# Fitting a nanobody to a gamma-glutamylcyclotransferase family protein

A binder at this site had to cover exposed aromatic and aliphatic side chains while accommodating the charges and backbone groups among them. The target was a gamma-glutamylcyclotransferase family protein from Oceanospirillales, and the binder was a 122-residue nanobody.

Target sequence: MEQLVFVYGSLRQGAHCHERMAGAHFLGFEQTPPIYAFYSLGLYPAAVEGGNQRLLGEIYRVNPLQLELLDQFERYPDLYQRSRIPSRYGHSWIYTMPRPPADGRLLGHGDWLLEI

Starting nanobody: QVQLQESGGGLVQAGGSLRLSCAASGTISSIDRMGWYRQAPGKERELVASILGNELITYADSVKGRFTISRDNAKNTVYLQMNSLKPEDTAVYYCAVLQFSGPGGSRVTRYWGQGTQVTVSS

This is the structural model for those sequences.
Amino acid sequence: MEQLVFVYGSLRQGAHCHERMAGAHFLGFEQTPPIYAFYSLGLYPAAVEGGNQRLLGEIYRVNPLQLELLDQFERYPDLYQRSRIPSRYGHSWIYTMPRPPADGRLLGHGDWLLEI
Amino acid sequence: QVQLQESGGGLVQAGGSLRLSCAASGTISSIDRMGWYRQAPGKERELVASILGNELITYADSVKGRFTISRDNAKNTVYLQMNSLKPEDTAVYYCAVLQFSGPGGSRVTRYWGQGTQVTVSS
């Protein structure tokens, strides 16, 4: 059963881990609802629920194996959690941190590619 | 190759308005990002606004509700309408294009204009 994943950070096109999305089907660009605080951790970002930021990102269709590999990459559930958001392509998974990261720098916008 | 030419900067009193334009030449598609950054003296360059196609827009928190980005894809031109200007908006404003290329969009190239000065007097 295939599912949708929204990626907003290092997995995006042009970001340094994008090769991990090889084989997944890119559907298009999307923005989230305005419910996040968005942090930089230097090499990658973290979204935390509880703010008012929309995140710009990419929607991919993934199979169960690809979703499991993404869970491992994000260290779900230990580091990131995942939840559903609406999108123009259907409901999609998003990986978020449960709490603001201690060393994170709060970003005044929602687009990681504009930081790297 | 993409070349960018900004126009519309100048001196304006606080509370006033300006409209910036940036025309892009060369090969630009509707999926390339166009946007505006600014840099005040002694500060790092920061995002102002960015638009993908005609619909996916990102604003910096500092300009939301005051600035409006728009794009004319037929003319490869991006605009920034700046209302309710404040002295802290004083900066050099740069037009930018973010273009994806290579297999699967794996390469990102950033093109910059030369900048246009905006000065907001109190």
């Amino acid at each position: 059963m295939e599912q949708l994943v929204f990626v907003y950070g290092s997995l995006r096109q042009g970001a340094h881990c994008h090769e991990r999305m090889a084989g997944a089907h890119f559907l298009g660009f999307e923005q989230t609802p305005p419910i996040y605080a968005f942090y930089s951790l230097g090499l990658y970002p973290a979204a935390v629920e509880g703010g008012n930021q929309r995140l710009l990102g990419e929607i991919y269709r993934v199979n169960p194996l690809q979703l499991e590999l993404l869970d491992q990459f994000e260290r779900y559930p230990d580091l990131y959690q995942r939840s559903r958001i609406p999108s123009r392509y259907g409901h999609s998974w998003i990986y978020t941190m449960p709490r603001p990261p201690a060393d994170g720098r709060l970003l005044g916008h929602g687009d990681w590619l504009l930081e790297i | 190759q993409v070349q960018l030419q900004e126009s519309g900067g100048g001196l304006v009193q606080a509370g006033g308005s300006l409209r910036l334009s940036c025309a892009a030449s060369g090969t630009i598609s509707s999926i390339d990002r166009m946007g505006w950054y600014r840099q005040a003296p002694g500060k790092e360059r920061e995002l102002v606004a960015s638009i993908l196609g005609n619909e996916l827009i990102t604003y910096a928190d500092s300009v939301k509700g005051r600035f409006t980005i728009s794009r004319d894809n037929a003319k490869n031109t991006v605009y920034l309408q700046m209302n309710s200007l404040k002295p802290e908006d004083t900066a050099v404003y740069y037009c930018a294009v973010l273009q994806f290329s290579g297999p699967g969009g794996s390469r990102v190239t950033r093109y910059w204009g030369q900048g246009t000065q905006v000065t907001v007097s109190s």

Residues are numbered sequentially along each chain, not by an antibody scheme. All structures were computed, and all effects on binding were estimated from those models rather than measured. Each round edited the running best and was compared with it.

## Round 1

The binder's Leu56, in CDR2, lay against the target's Phe29 and Leu56, while its Gly105, in CDR3, grazed the target's Gln13 and Gly14. Editing Leu56 to Tyr and Gly105 to Thr was predicted to be deleterious. No reliable binding mode emerged. Either larger side chain may have crowded the interface, and the starting design was retained.

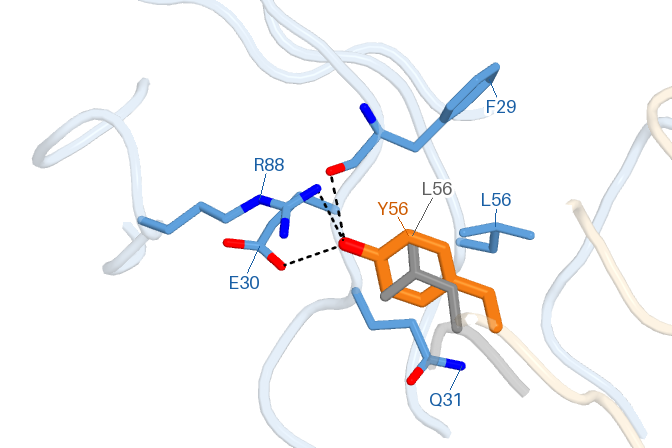
Binder Leu56 to Tyr near target Phe29, Leu56 and Arg88, with the old side chain gray, the new one orange and target residues blue. These views use one predicted model apiece and draw its polar contacts as dashes; the discussion ignores those that don't recur across predictions.

## Round 2

Two CDR2 edits, Glu55 to Ile and Leu56 to Val, replaced a salt bridge partner of target Arg88 and shortened the side chain on target Phe29. The result was a predicted loss, with no dependable placement of the binder. Lost charge pairing or reduced nonpolar reach could each account for it.

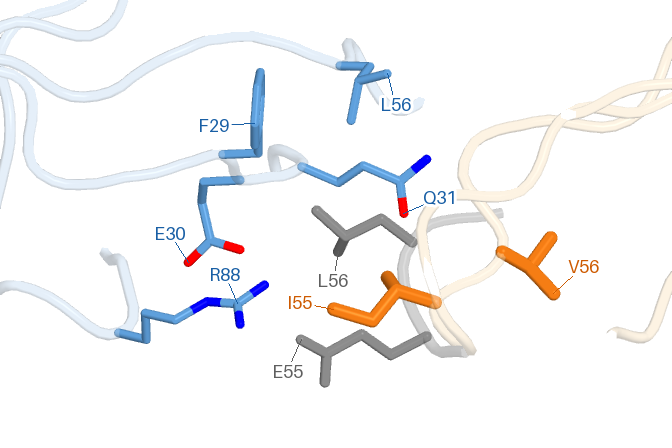
Binder Glu55 to Ile and Leu56 to Val, superimposed near target Phe29, Leu56 and Arg88.

## Round 3

In CDR3, Val108 rested on target Gly14. Editing Val108 to Pro was predicted to be harmful and left the docking uncertain. Proline restricts the backbone and lacks an amide hydrogen, so it may have distorted the loop.

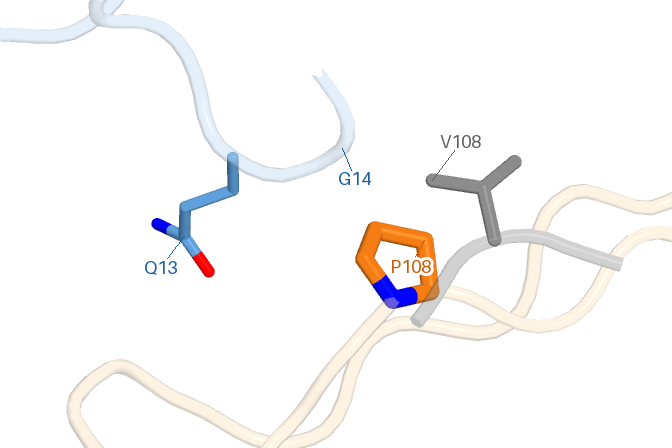
Binder Val108 to Pro beside target Gln13 and Gly14.

## Round 4

The edit Leu52 to Gln altered a CDR2 residue lying against target Phe29. It brought a large predicted gain and became part of the running best. Glutamine kept that contact, while framework Tyr37 gained packing on target Leu114 and binder Val108 reached target Gln13. The binder may have settled more closely, although the local contacts did not explain why.

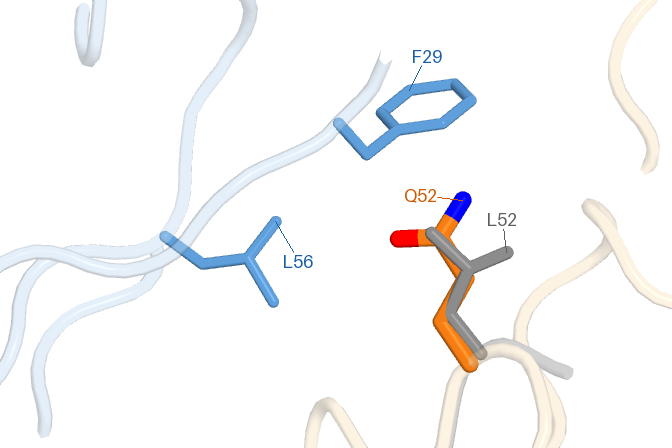
Binder Leu52 to Gln beside target Phe29 and Leu56.

## Round 5

Binder Leu56 to Glu was paired with Gly104 to Tyr in CDR3. The leucine had contacted target Phe29, and the glycine had skimmed target Gln13 and Phe26. The pair was predicted to be strongly deleterious and gave no trustworthy complex. A charge on a nonpolar patch could have been costly, as could lost loop flexibility.

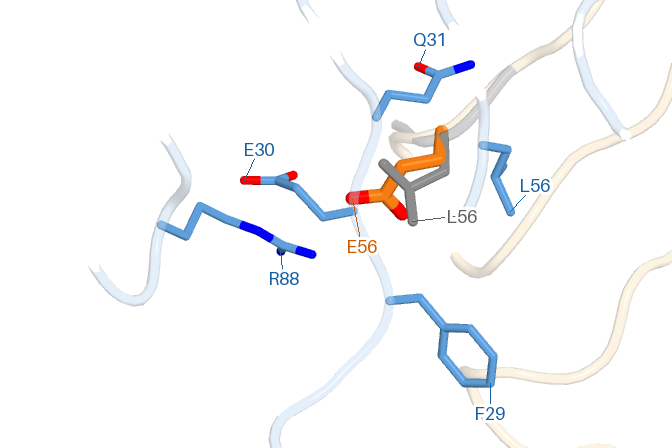
Binder Leu56 to Glu, superimposed near target Phe29, Glu30 and Leu56.

## Round 6

Arg33, in CDR1, formed a salt bridge with target Asp111 and touched target Leu56, but sat near the like charge of target Arg12. Editing Arg33 to Thr caused a large predicted loss, and the binder could not be placed with confidence. Short, polar threonine probably gave up arginine's contacts without supplying enough packing in return.

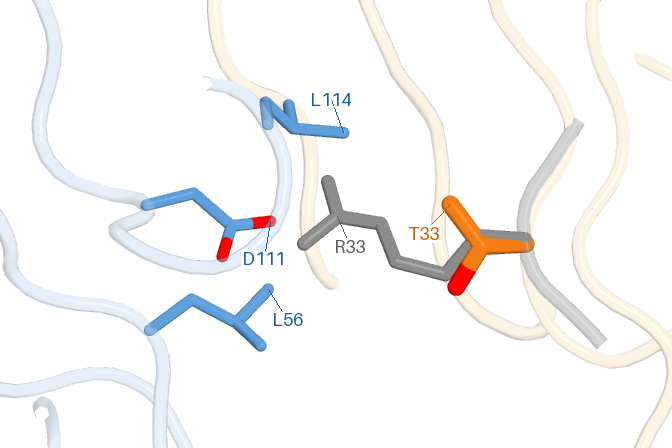
Binder Arg33 to Thr, superimposed near target Leu56, Asp111 and Leu114.

## Round 7

This round combined Ile57 to Asn in CDR2 with Arg110 to Trp in CDR3. The backbone of Ile57 had hydrogen-bonded to target Gln31, and Arg110 to the backbone of target Leu113. The edits were predicted to be very harmful, leaving the binding mode unresolved. Tryptophan may have been unable to reproduce arginine's bond, but the two effects were not separable.

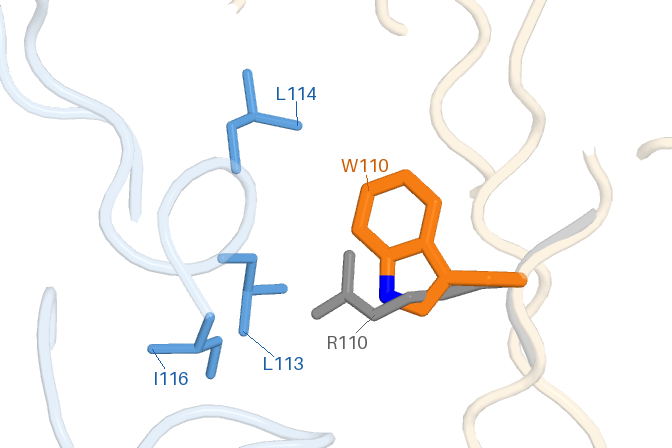
Binder Arg110 to Trp, superimposed near target Leu113, Leu114 and Ile116.

## Round 8

Binder Gly105 made only glancing contact with target Gln13 and His18. Editing Gly105 to Tyr was predicted to be neutral, and the running best kept glycine. The new ring met target Phe26, and the backbone of binder Gly104 hydrogen-bonded to target Gln13. These additions may have been offset by the loop's reduced freedom.

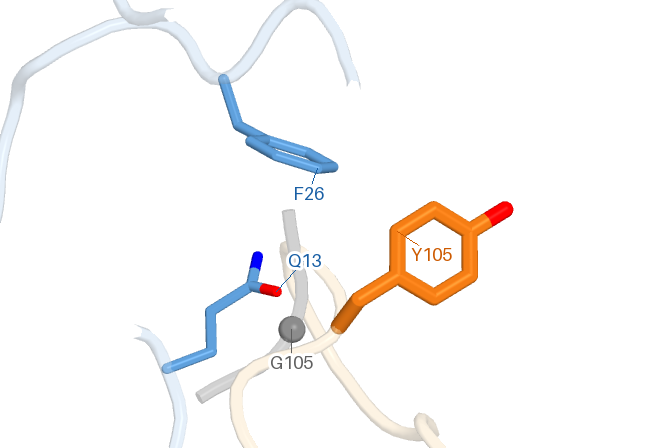
Binder Gly105 to Tyr beside target Gln13 and Phe26.

## Round 9

The binder edits Arg33 to Leu and Glu55 to Asp changed the salt bridge partners of target Asp111 and Arg88, respectively. Together they were predicted to be strongly beneficial, and both were carried forward. Leu33 packed against target Leu114, as did CDR3 Leu98, while Asp55 preserved the bridge to Arg88. Better nonpolar burial and relief of the repulsion from target Arg12 plausibly outweighed the lost Asp111 bridge, though neither edit was tested alone.

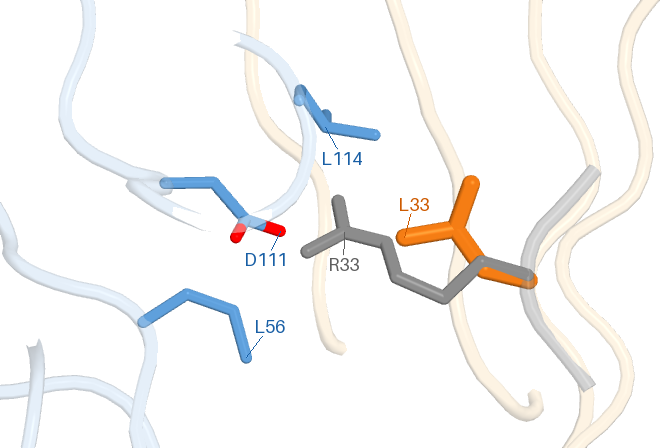
Binder Arg33 to Leu near target Leu56, Asp111 and Leu114.

## Round 10

Ser29 to Phe changed a CDR1 residue with no consistent target contact, and Asp55 to Glu lengthened the acid paired with target Arg88. A large predicted loss followed, without a credible docking. Glutamate had formed this bridge in earlier designs, so either the phenylalanine disturbed CDR1 or the edited interface now needed the shorter acid.

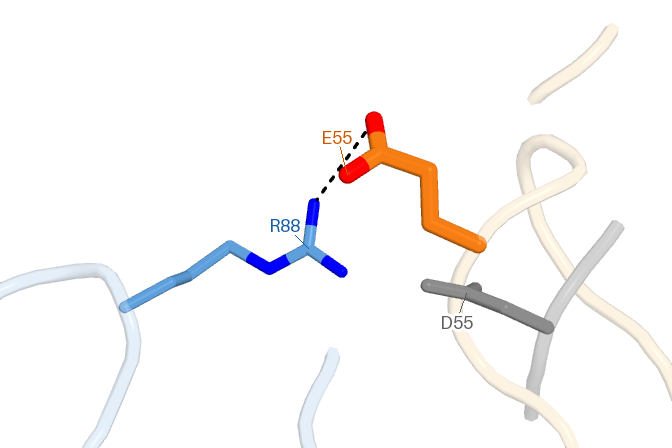
Binder Asp55 to Glu beside target Arg88.

## Round 11

In CDR3, Phe100 touched target Gln13, Phe29 and Leu113, and Val108 touched target Gln13 and Gly14. Editing Phe100 to Trp and Val108 to Asp was predicted to be highly deleterious. The complex became uncertain, perhaps because the indole was too bulky or the carboxylate was partly buried.

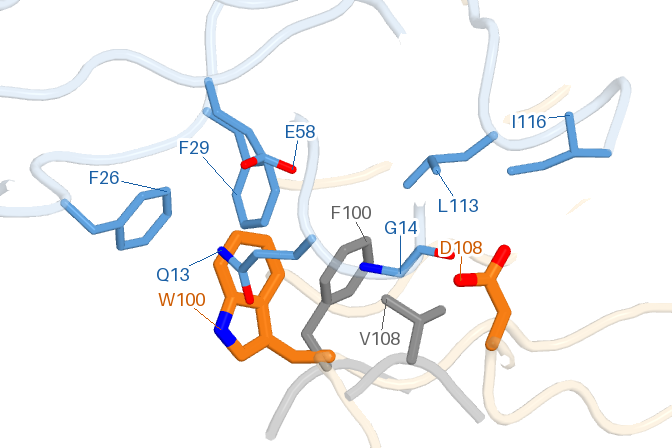
Binder Phe100 to Trp and Val108 to Asp, superimposed near target Gln13, Gly14, Phe29 and Leu113.

## Round 12

Binder Leu56 now lay across target Phe29, Glu30, Gln31 and Leu56, and its neighbour Ile57 bonded through its backbone to target Gln31. Editing Leu56 to His and Ile57 to Tyr produced a large predicted loss. The binder shifted: His56 hydrogen-bonded to the backbone of target Arg82 and contacted that residue, Ser83 and Trp93, while the Tyr57 backbone bonded to target Gln81. The move suggested that one or both rings fitted the original site poorly.

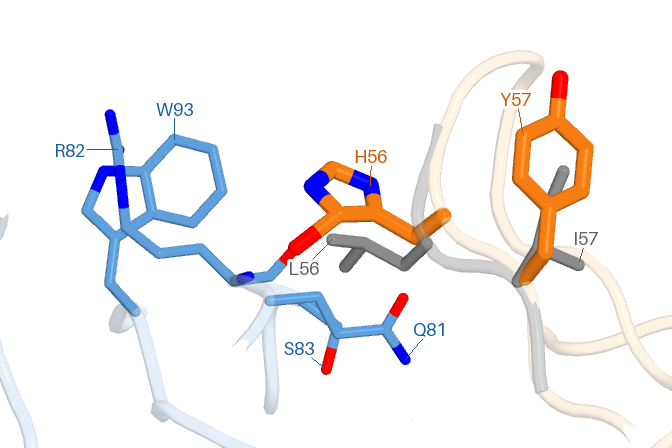
Binder Leu56 to His and Ile57 to Tyr, superimposed near target Gln81, Arg82, Ser83 and Trp93.

## Round 13

The single edit Ile57 to Leu changed the CDR2 residue bonded to target Gln31. It was predicted to be harmless but offered no advantage, so isoleucine stayed. The hydrogen bond persisted, presumably because it used the binder's backbone and a similar side chain left that undisturbed.

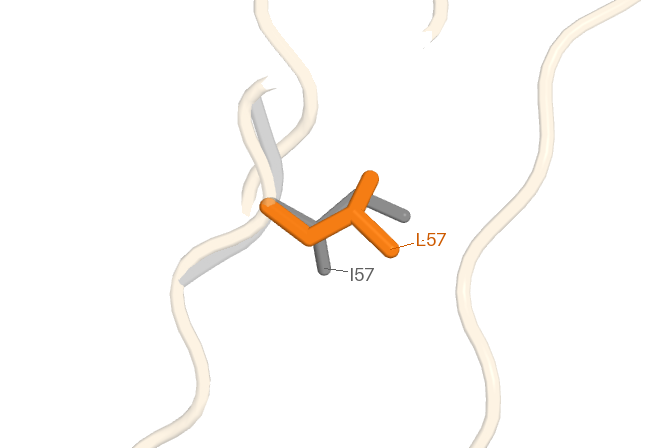
Binder Ile57 to Leu, with no target residue close enough to be drawn.

## Round 14

Binder Leu98 packed against target Leu114 before the edit Leu98 to Val. This shortening was predicted to be very harmful, and no convincing complex resulted. Valine, branched closer to the backbone, probably could not reach the target leucine.

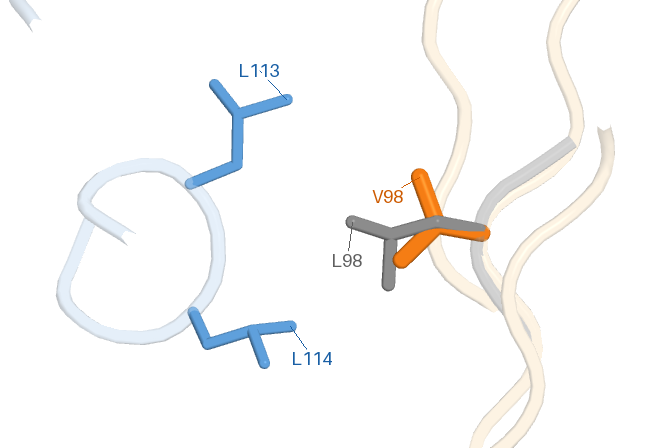
Binder Leu98 to Val, superimposed near target Leu113 and Leu114.

## Round 15

In CDR2, Ser50 lightly touched target Leu114, and Asp55 paired with target Arg88. Ser50 to Leu with Asp55 to Gln was predicted to be strongly deleterious. The binder docked differently, with Leu50 on target Glu49 and Gln55 hydrogen-bonded to target Gln81 and the Arg82 backbone. Crowding near Leu114 or loss of the salt bridge could have displaced it.

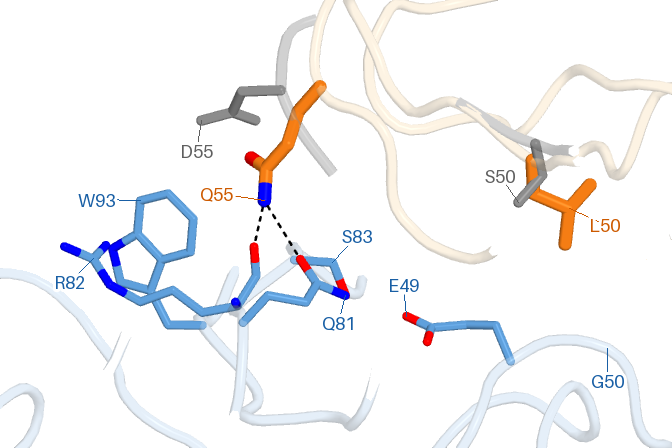
Binder Ser50 to Leu and Asp55 to Gln, superimposed near target Glu49, Gln81 and Arg82.

## Round 16

Phe100 to Val removed the binder ring that spanned target Gln13, Phe29 and Leu113. The predicted loss was large, and the binder's placement was doubtful. Valine was probably too small to bridge these residues.

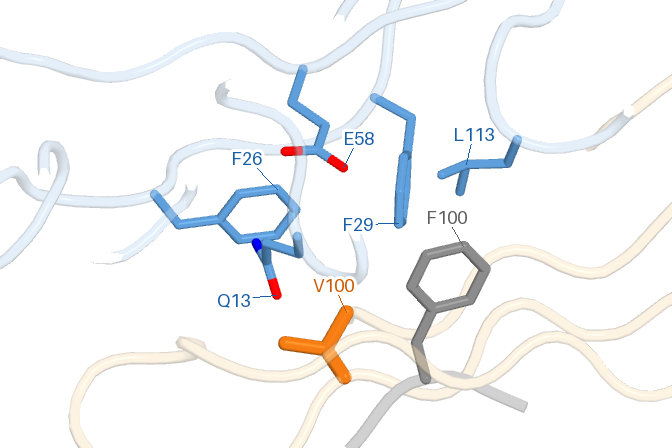
Binder Phe100 to Val near target Gln13, Phe29 and Leu113.

## Round 17

Binder Leu56 to Asn put an amide of similar size in place of the side chain covering target Phe29, Glu30, Gln31 and Leu56. It was predicted to be severely harmful, with no well-defined binding mode. This isolated edit suggested a need for nonpolar surface here, consistent with the earlier losses involving this position.

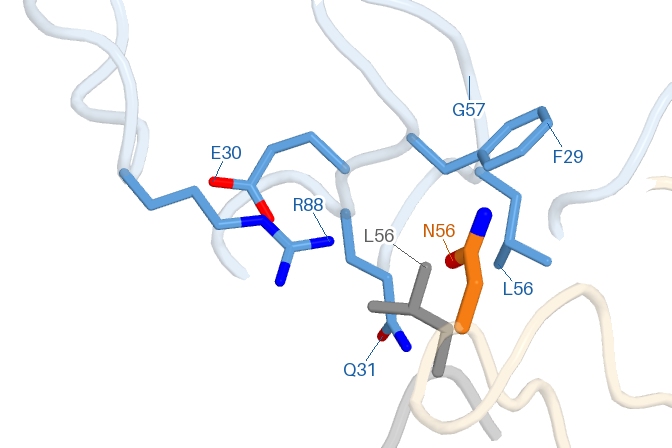
Binder Leu56 to Asn near target Phe29, Glu30, Gln31 and Leu56.

## What the predictions favored

The best design came from round 9 and carried Arg33 to Leu, Leu52 to Gln and Glu55 to Asp. It had a confidently modelled interface and a large predicted gain over the start.

Final nanobody: QVQLQESGGGLVQAGGSLRLSCAASGTISSIDLMGWYRQAPGKERELVASIQGNDLITYADSVKGRFTISRDNAKNTVYLQMNSLKPEDTAVYYCAVLQFSGPGGSRVTRYWGQGTQVTVSS

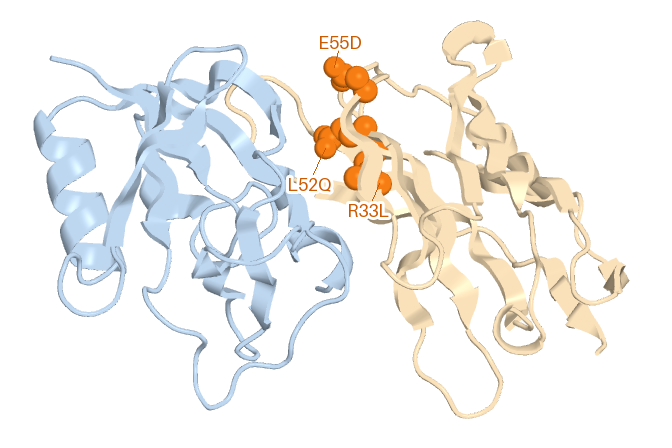
The final complex, with the target pale blue, the binder pale orange and side chains that differ from the start as orange spheres.

The predictions favored close packing around two target residues. Leu114 was covered by the binder's Leu33, Tyr37, Leu47 and Leu98, and Phe29 by its Ile31, Gln52, Leu56 and Phe100. Single edits supported leucine's reach at 98, its nonpolar character at 56 and a ring at 100, although glutamine was preferred to leucine at 52.

Polar contacts completed the modelled interface. Binder Asp55 paired with target Arg88, Arg110 bonded to the target's Leu113 backbone, and the Ile57 backbone bonded to target Gln31. Framework Asp61, which was never edited, bonded to target Gln53 and Gly108.

The models argued against shortening binder positions 98 or 100, and against threonine at 33, asparagine at 56 or proline at 108. Removing the acid at 55 was also disfavored, though only in paired edits. Extra contacts from position 105 brought no predicted benefit, so the models favored a close fit around target Phe29 and Leu114 over simply touching more of the surface.